# Reshaping a nanobody against a KfrB domain

The target, from a Nitrosospira KfrB domain-containing protein: MSQDTAPKKQRILVMNGQRLIQTDEDGKWVTQKVGKAGSLKPGIYAAYMATDADKALQHTGIVFHIDERYVYLQEPHGNTRHPLKAFDAVPENGKTICITYEAGRALTTAVVLSPTHKLTR

The starting nanobody: QVQLQESGGGLVQPGGSLRLSCAASGFTFSDDYMNWVRQAPEKGLEWVSAIDDSGSNTYYKDSVKGRFTVSRDNAKNTLYLQMNSLKPEDAAQYYCAKDNGRNDSLDDYRGQGTQVTVSS

The site centers on the target strand from Thr31 to Lys36, with nearby patches around Gln18, His65 and Glu92. The nanobody's first two binding loops, CDR1 and CDR2, meet that strand and target Gln18, while CDR3 reaches target Arg19, Lys33, His65 and Glu92. Numbering runs sequentially along each chain, not by an antibody scheme.

Every structure here, and every gain, loss or tie, is a computational estimate rather than a measurement.

## Round 1: Positions 35 and 102

The variant with aspartate in place of Asn35 and serine in place of Arg102 is predicted to bind far worse than the start. Position 35 loses its hydrogen bond to the target's Val34 backbone. Ser102 touches target Glu92 and makes a backbone hydrogen bond to Asn93, but cannot keep arginine's salt bridge to Glu92. Either loss could be responsible.

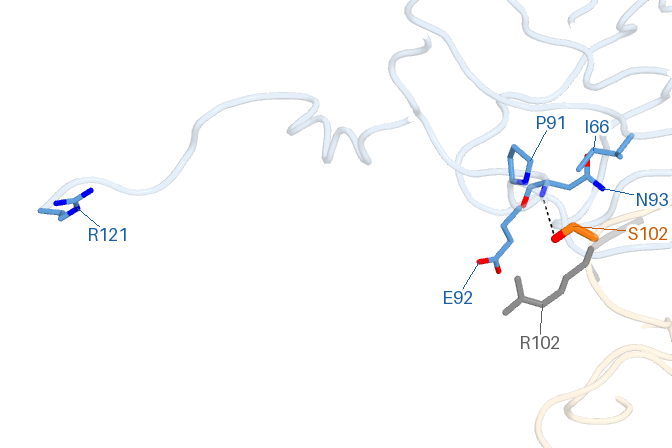
Serine in place of Arg102 near target Glu92 and Asn93, with the old side chain gray, the new one orange and target residues blue. In every panel, a dashed line is a polar contact in that particular model; a bond that most other predictions lack is treated as absent in the text.

## Round 2: Position 99

Applied to the starting binder, glutamine in place of Asp99 is predicted to be detrimental. Aspartate forms a salt bridge with target Lys33, whereas neutral glutamine finds no lasting partner. Other CDR3 contacts come and go, apparently without making up the difference.

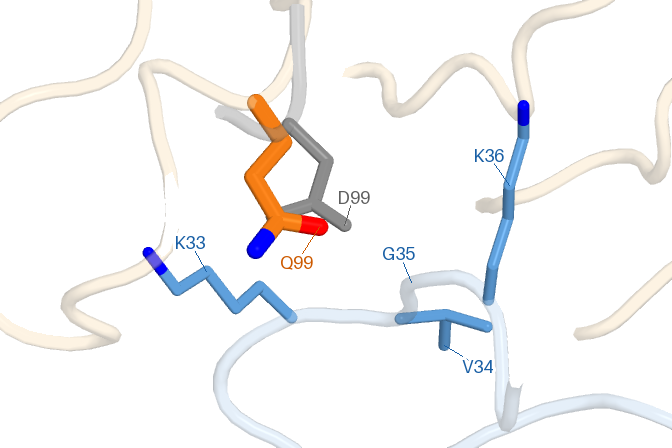
Glutamine in place of Asp99, beside target Lys33 through Lys36.

## Round 3: Position 35

With phenylalanine in place of Asn35, modelled binding is far worse than at the start. No reliable bound arrangement emerges. The ring cannot reproduce asparagine's hydrogen bond to the target's Val34 backbone, and it may also crowd the strand.

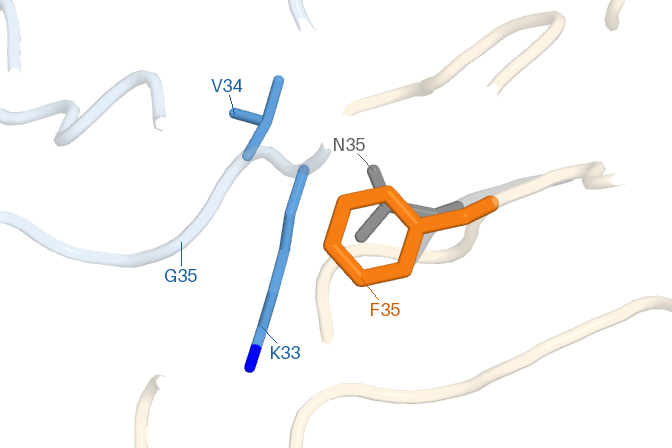
Phenylalanine in place of Asn35, with target Lys33, Val34 and Gly35.

## Round 4: Positions 54, 99, 101 and 105

Aspartate in place of Ser54, glutamate in place of Asp99, leucine in place of Gly101 and asparagine in place of Ser105, versus the start: stronger predicted binding.

The longer Glu99 leaves target Lys33 to lie against Gly35 and Lys36, hydrogen bonding to the latter's backbone. Where glycine had no stable contact, Leu101 rests on target Glu92 and bonds to Asn93 through its backbone. Position 105 trades a hydrogen bond to target Glu68 for one from its backbone to Lys33. Position 54 stays out of contact. The closer CDR3 fit plausibly helps, though no single mutation can take the credit. All four carry forward.

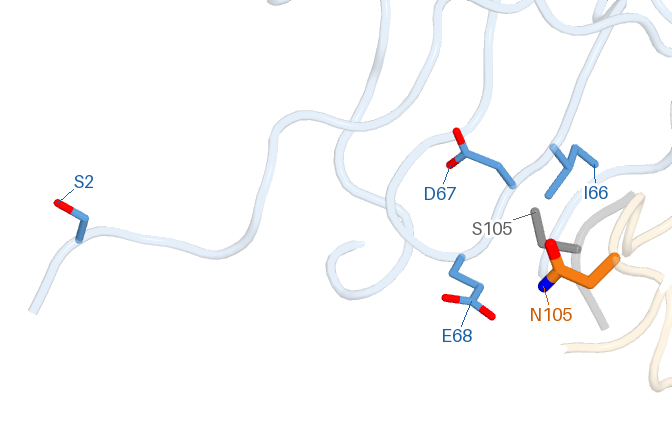
Asparagine in place of Ser105, near target Ile66, Asp67 and Glu68.

## Round 5: Positions 99 and 105

The variant with aspartate back in place of Glu99 and serine back in place of Asn105 is expected to bind worse than the best design so far. Asp99 keeps the bond to the target's Lys36 backbone but loses the packing, and Ser105 only grazes target Lys33. This partial reversal suggests that Glu99, Asn105 or both contribute to the previous gain.

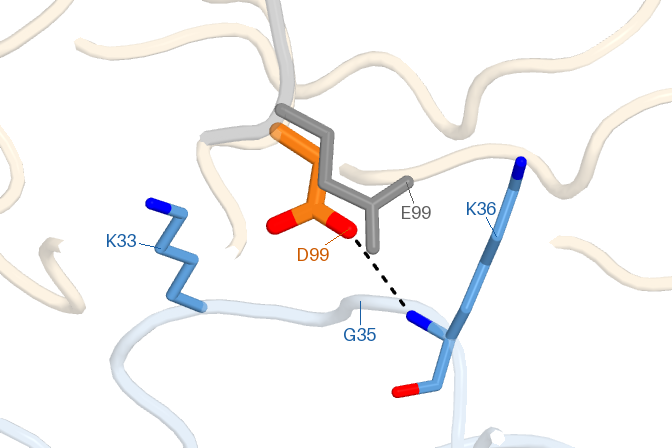
Aspartate in place of Glu99, with target Lys33, Gly35 and Lys36.

## Round 6: Position 33

Applied to the round 4 design, histidine in place of Tyr33 is predicted to hurt binding. Both rings lie against target Gln18, Val34, Gly35 and Lys36. Histidine even adds a hydrogen bond to the Gly35 backbone, and binder Glu99 gains a salt bridge to target Arg19. The contacts do not explain this loss.

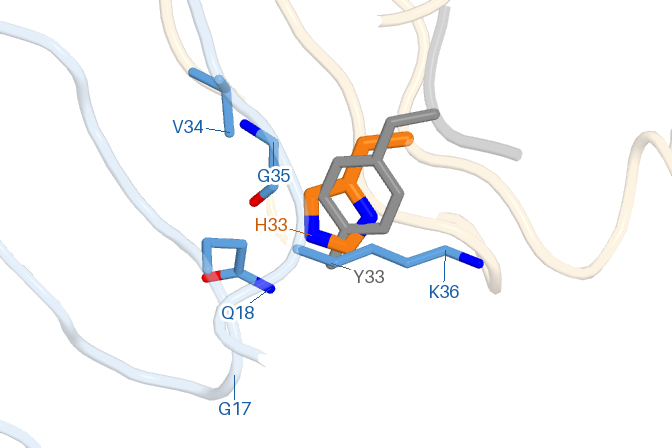
Histidine in place of Tyr33, among target Gln18, Val34, Gly35 and Lys36.

## Round 7: Positions 104 and 106

With lysine in place of Asp104 and glutamate in place of Leu106, predicted engagement falls far below the best design so far. The variant cannot be placed with confidence. Leu106 only brushes the target, but Asp104 pairs with target Arg19 and hydrogen bonds to His65, Ile66 and Asn93. Reversing its charge beside an arginine is the likelier problem, though the mutations are not tested separately.

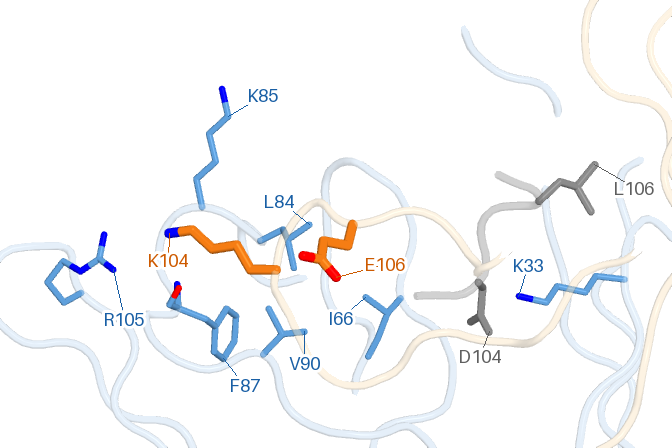
Lysine in place of Asp104 and glutamate in place of Leu106, overlaid on the earlier pose with target Lys33, Ile66 and Val90.

## Round 8: Positions 57, 99, 102 and 105

Serine in place of Asn57, aspartate in place of Glu99, asparagine in place of Arg102 and valine in place of Asn105, versus the best design so far: much weaker computed binding.

Asn102 bonds to the target backbone at Val90 and Pro91, but lacks arginine's packing and its salt bridge to Glu92. Val105 gives up the bond to target Lys33 and sits against acidic Asp67 and Glu68, probably poor company for a nonpolar group. Asp99 packs less than glutamate, and position 57 remains marginal.

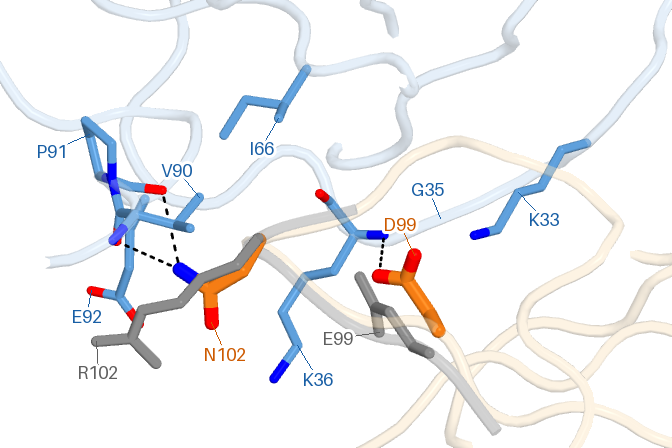
Asparagine in place of Arg102 and aspartate in place of Glu99, with target Gly35, Lys36, Val90 and Glu92.

## Round 9: Positions 99 and 101

The variant with alanine in place of Glu99 and arginine in place of Leu101 is predicted to bind far worse. Its placement is too uncertain to read contacts from. Alanine cannot supply glutamate's hydrogen bond to the target's Lys36 backbone, and arginine may fit poorly where leucine rested on target Glu92, despite the opposite charges.

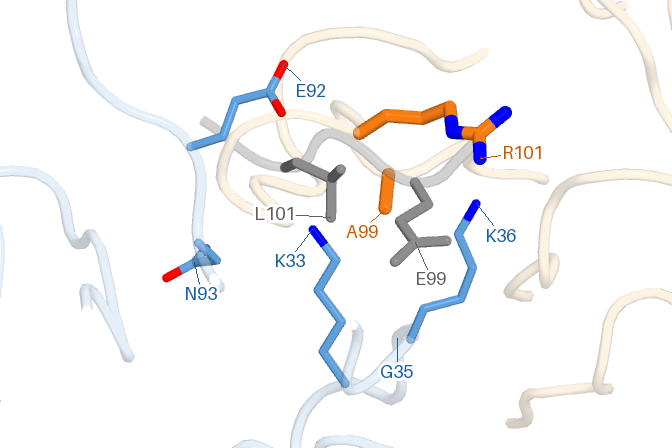
Arginine in place of Leu101 and alanine in place of Glu99, overlaid on the earlier pose with target Lys36, Glu92 and Asn93.

## Round 10: Positions 99, 102, 104 and 106

Applied together, tryptophan in place of Glu99, isoleucine in place of Arg102, serine in place of Asp104 and tyrosine in place of Leu106 are predicted to be highly detrimental. No dependable complex results. Three charged side chains vanish from CDR3, including the partners of target Glu92 and Arg19, which plausibly leaves the loop unanchored.

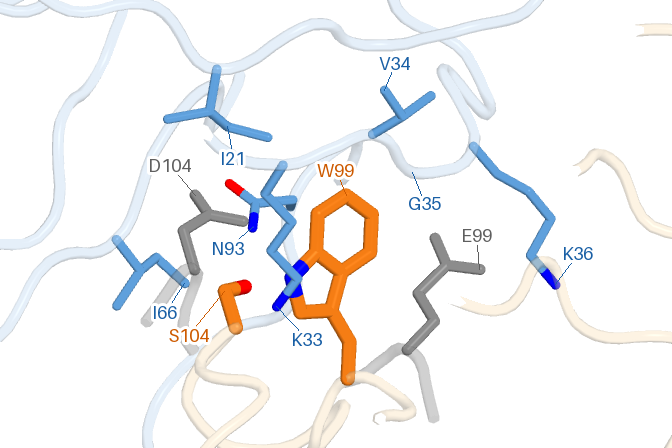
Serine in place of Asp104 and tryptophan in place of Glu99, overlaid on the earlier pose with target Ile21, Lys36, Ile66 and Asn93.

## Round 11: Position 52

With serine in place of Asp52, the target is predicted to be engaged better than by the best design so far, and the mutation is kept. Aspartate only skims target Gln18 and serine makes no persistent contact, so the contacts offer no explanation. Removing an unpaired charge near the interface is one possible benefit.

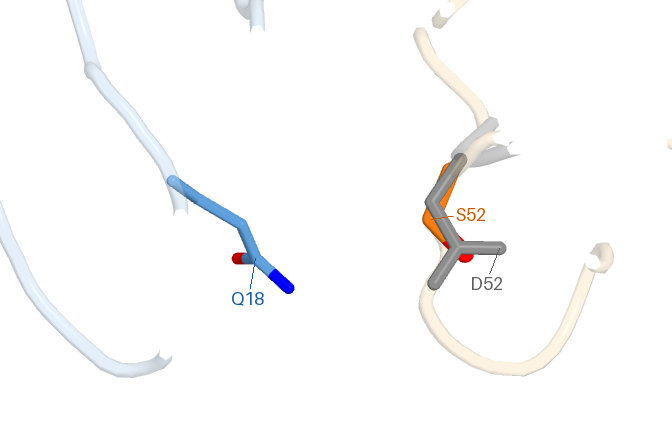
Serine in place of Asp52, near target Gln18.

## Round 12: Positions 99, 101, 102 and 104

Aspartate in place of both Glu99 and Leu101, asparagine in place of Arg102 and threonine in place of Asp104, versus the round 11 design: far weaker predicted binding.

Positions 101 and 102 largely let go of the target's Val90 to Asn93 loop. Thr104 touches target Ile66 and Lys33, but loses the Arg19 salt bridge and aspartate's hydrogen bond network. Binder Asp99 and Asp108 both gain salt bridges to target Lys33, which seem a poor exchange.

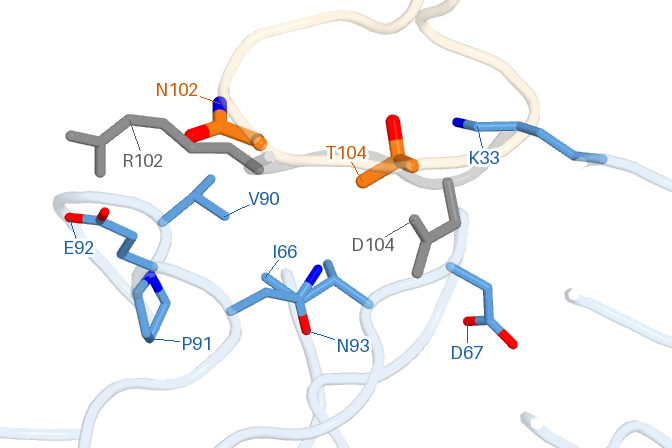
Threonine in place of Asp104 and asparagine in place of Arg102, with target Lys33, Ile66, Glu92 and Asn93.

## Round 13: Positions 57 and 100

The variant with glycine in place of Asn57 and leucine in place of Asn100 is expected to bind far worse. It has no trustworthy bound position. The asparagines make only glancing contact, with target Gln18 and Lys33 respectively, so lost contacts hardly account for this. The mutations might instead disturb loop shape.

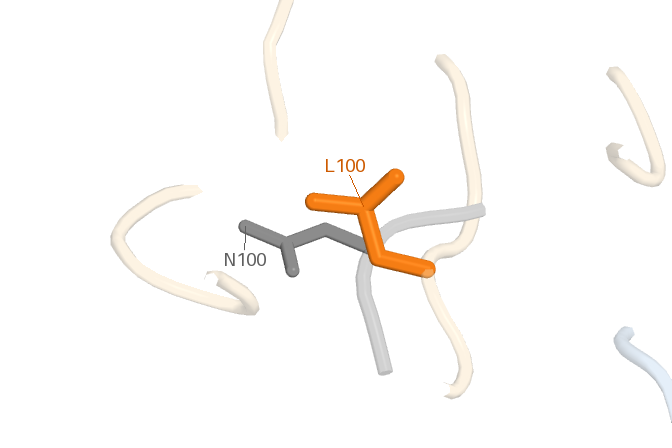
Leucine in place of Asn100, with no target residue near enough to draw.

## Round 14: Positions 33 and 106

Applied to the best design so far, asparagine in place of Tyr33 and tryptophan in place of Leu106 are predicted to be beneficial. Both carry forward.

Asn33 exchanges tyrosine's broad packing and its bond to target Gln18 for a hydrogen bond to the Gly35 backbone. The larger Trp106 covers target Gln32 as well as Lys33. Binder Asn57 and Tyr59 also reach target Asn16, and Tyr59 settles against target Leu20. The gain could come from either mutation or both.

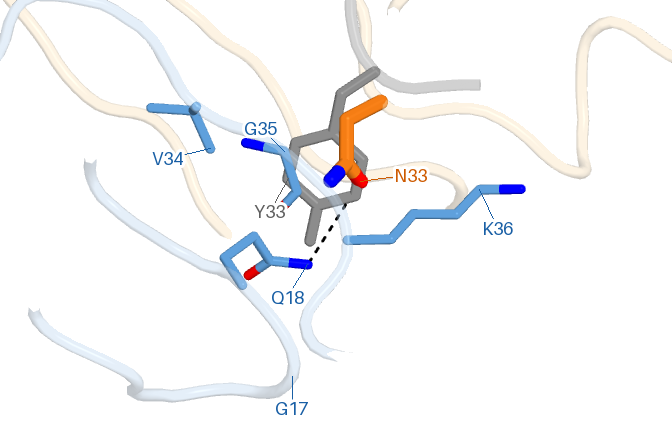
Asparagine in place of Tyr33, with target Gln18, Val34, Gly35 and Lys36.

## Round 15: Positions 33, 35, 59 and 108

With proline in place of Asn33, methionine in place of Asn35, lysine in place of Tyr59 and threonine in place of Asp108, modelled binding is far worse than for the round 14 design. The complex is uncertain. The mutations remove two amides that bond to the target's backbone, a ring that covers target Leu20 and Val34, and a charge that pairs with target Lys33. Any of these could matter.

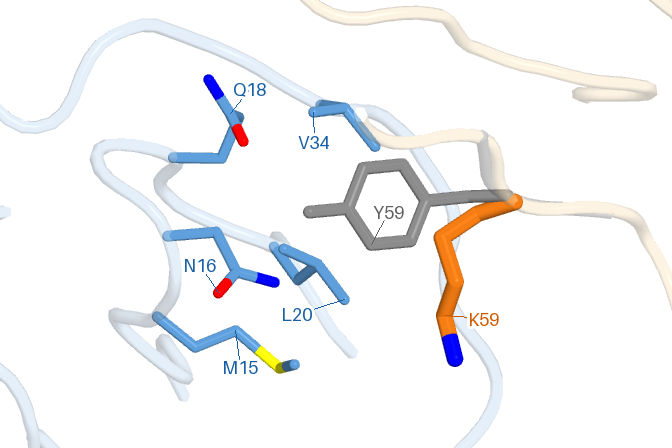
Lysine in place of Tyr59, overlaid on the earlier pose with target Asn16, Gln18, Leu20 and Val34.

## Round 16: Position 32

Glutamate in place of Asp32, versus the best design so far: about equivalent predicted binding. Both acids form a salt bridge with target Lys36, whose flexible side chain presumably accommodates either length. The binder keeps Asp32.

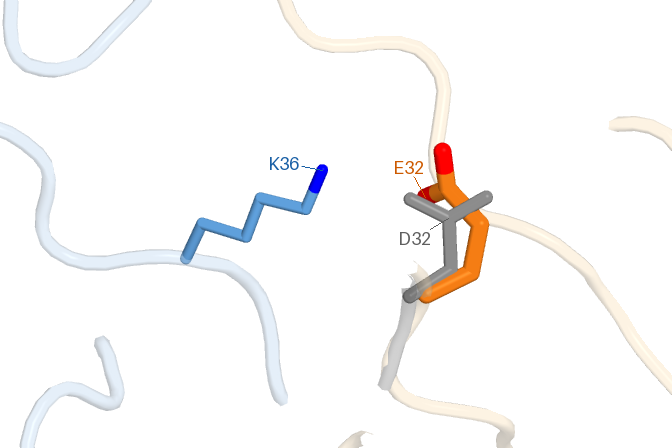
Glutamate in place of Asp32, beside target Lys36.

## Round 17: Positions 59 and 108

The variant with valine in place of Tyr59 and glycine in place of Asp108 is predicted to bind far worse. It finds no convincing fit. Valine lacks tyrosine's reach and its capacity to hydrogen bond with target Asn16 and Gln18, while glycine offers target Lys33 no salt bridge. The two effects cannot be separated here.

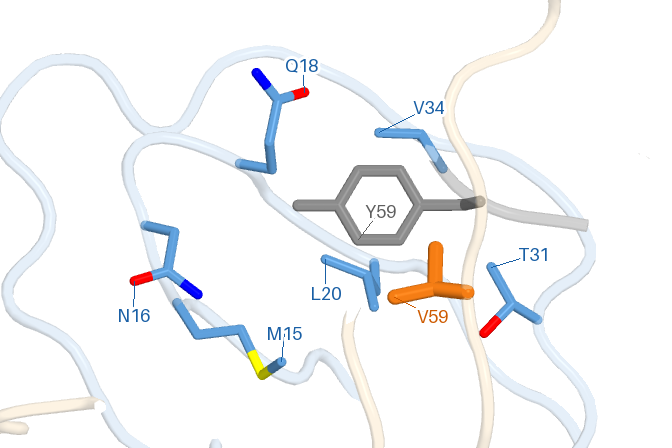
Valine in place of Tyr59, with target Asn16, Gln18, Leu20 and Val34.

## Round 18: Positions 35 and 59

Applied to the best design so far, threonine in place of Asn35 and histidine in place of Tyr59 are predicted to be strongly detrimental. Thr35 loses the hydrogen bond to the target's Val34 backbone. His59 still bonds to target Gln18 and touches Leu20 and Val34, but misses Asn16. The nanobody also shifts on the target, suggesting that one or both original residues help position it.

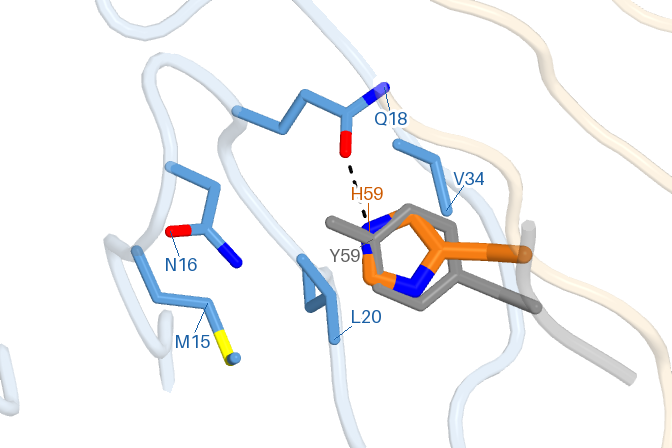
Histidine in place of Tyr59, among target Asn16, Gln18, Leu20 and Val34.

## The final design

The best design overall comes from round 14: QVQLQESGGGLVQPGGSLRLSCAASGFTFSDDNMNWVRQAPEKGLEWVSAISDDGSNTYYKDSVKGRFTVSRDNAKNTLYLQMNSLKPEDAAQYYCAKENLRNDNWDDYRGQGTQVTVSS

It carries Asn33, Ser52, Asp54, Glu99, Leu101, Asn105 and Trp106. Its predicted binding is far better than the start's, and its interface is modelled with confidence.

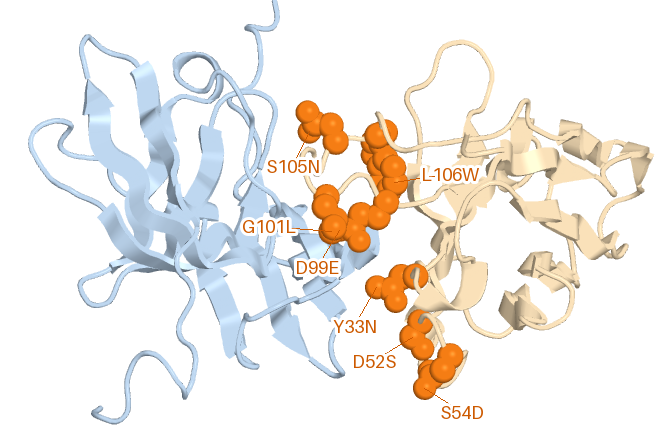
The final complex, with the target pale blue, the binder pale orange and side chains that differ from the start as orange spheres.

## What this target wants

The predictions favor a CDR3 with well-placed charges: Asp104 facing target Arg19, His65 and Ile66, Arg102 facing target Glu92, and Asp108 facing target Lys33. They also favor a long acid at 99, leucine at 101, asparagine at 105 and a large aromatic at 106. Most of this evidence comes from combined mutations, so individual contributions remain uncertain.

Along the target's strand, the favored binder offers small amides at 33 and 35 that bond to the backbone, and either acid at 32 for target Lys36. Tyrosine at 59 suits the mixed polar and nonpolar patch of target Asn16, Gln18, Leu20 and Val34. Serine is preferred to aspartate at binder position 52.

The predictions argue against replacing binder Asn35, shrinking Tyr59, putting histidine at 33, or removing or reversing the CDR3 charges. Even residues that scarcely meet the target, such as binder Asn57 and Asn100, deserve care.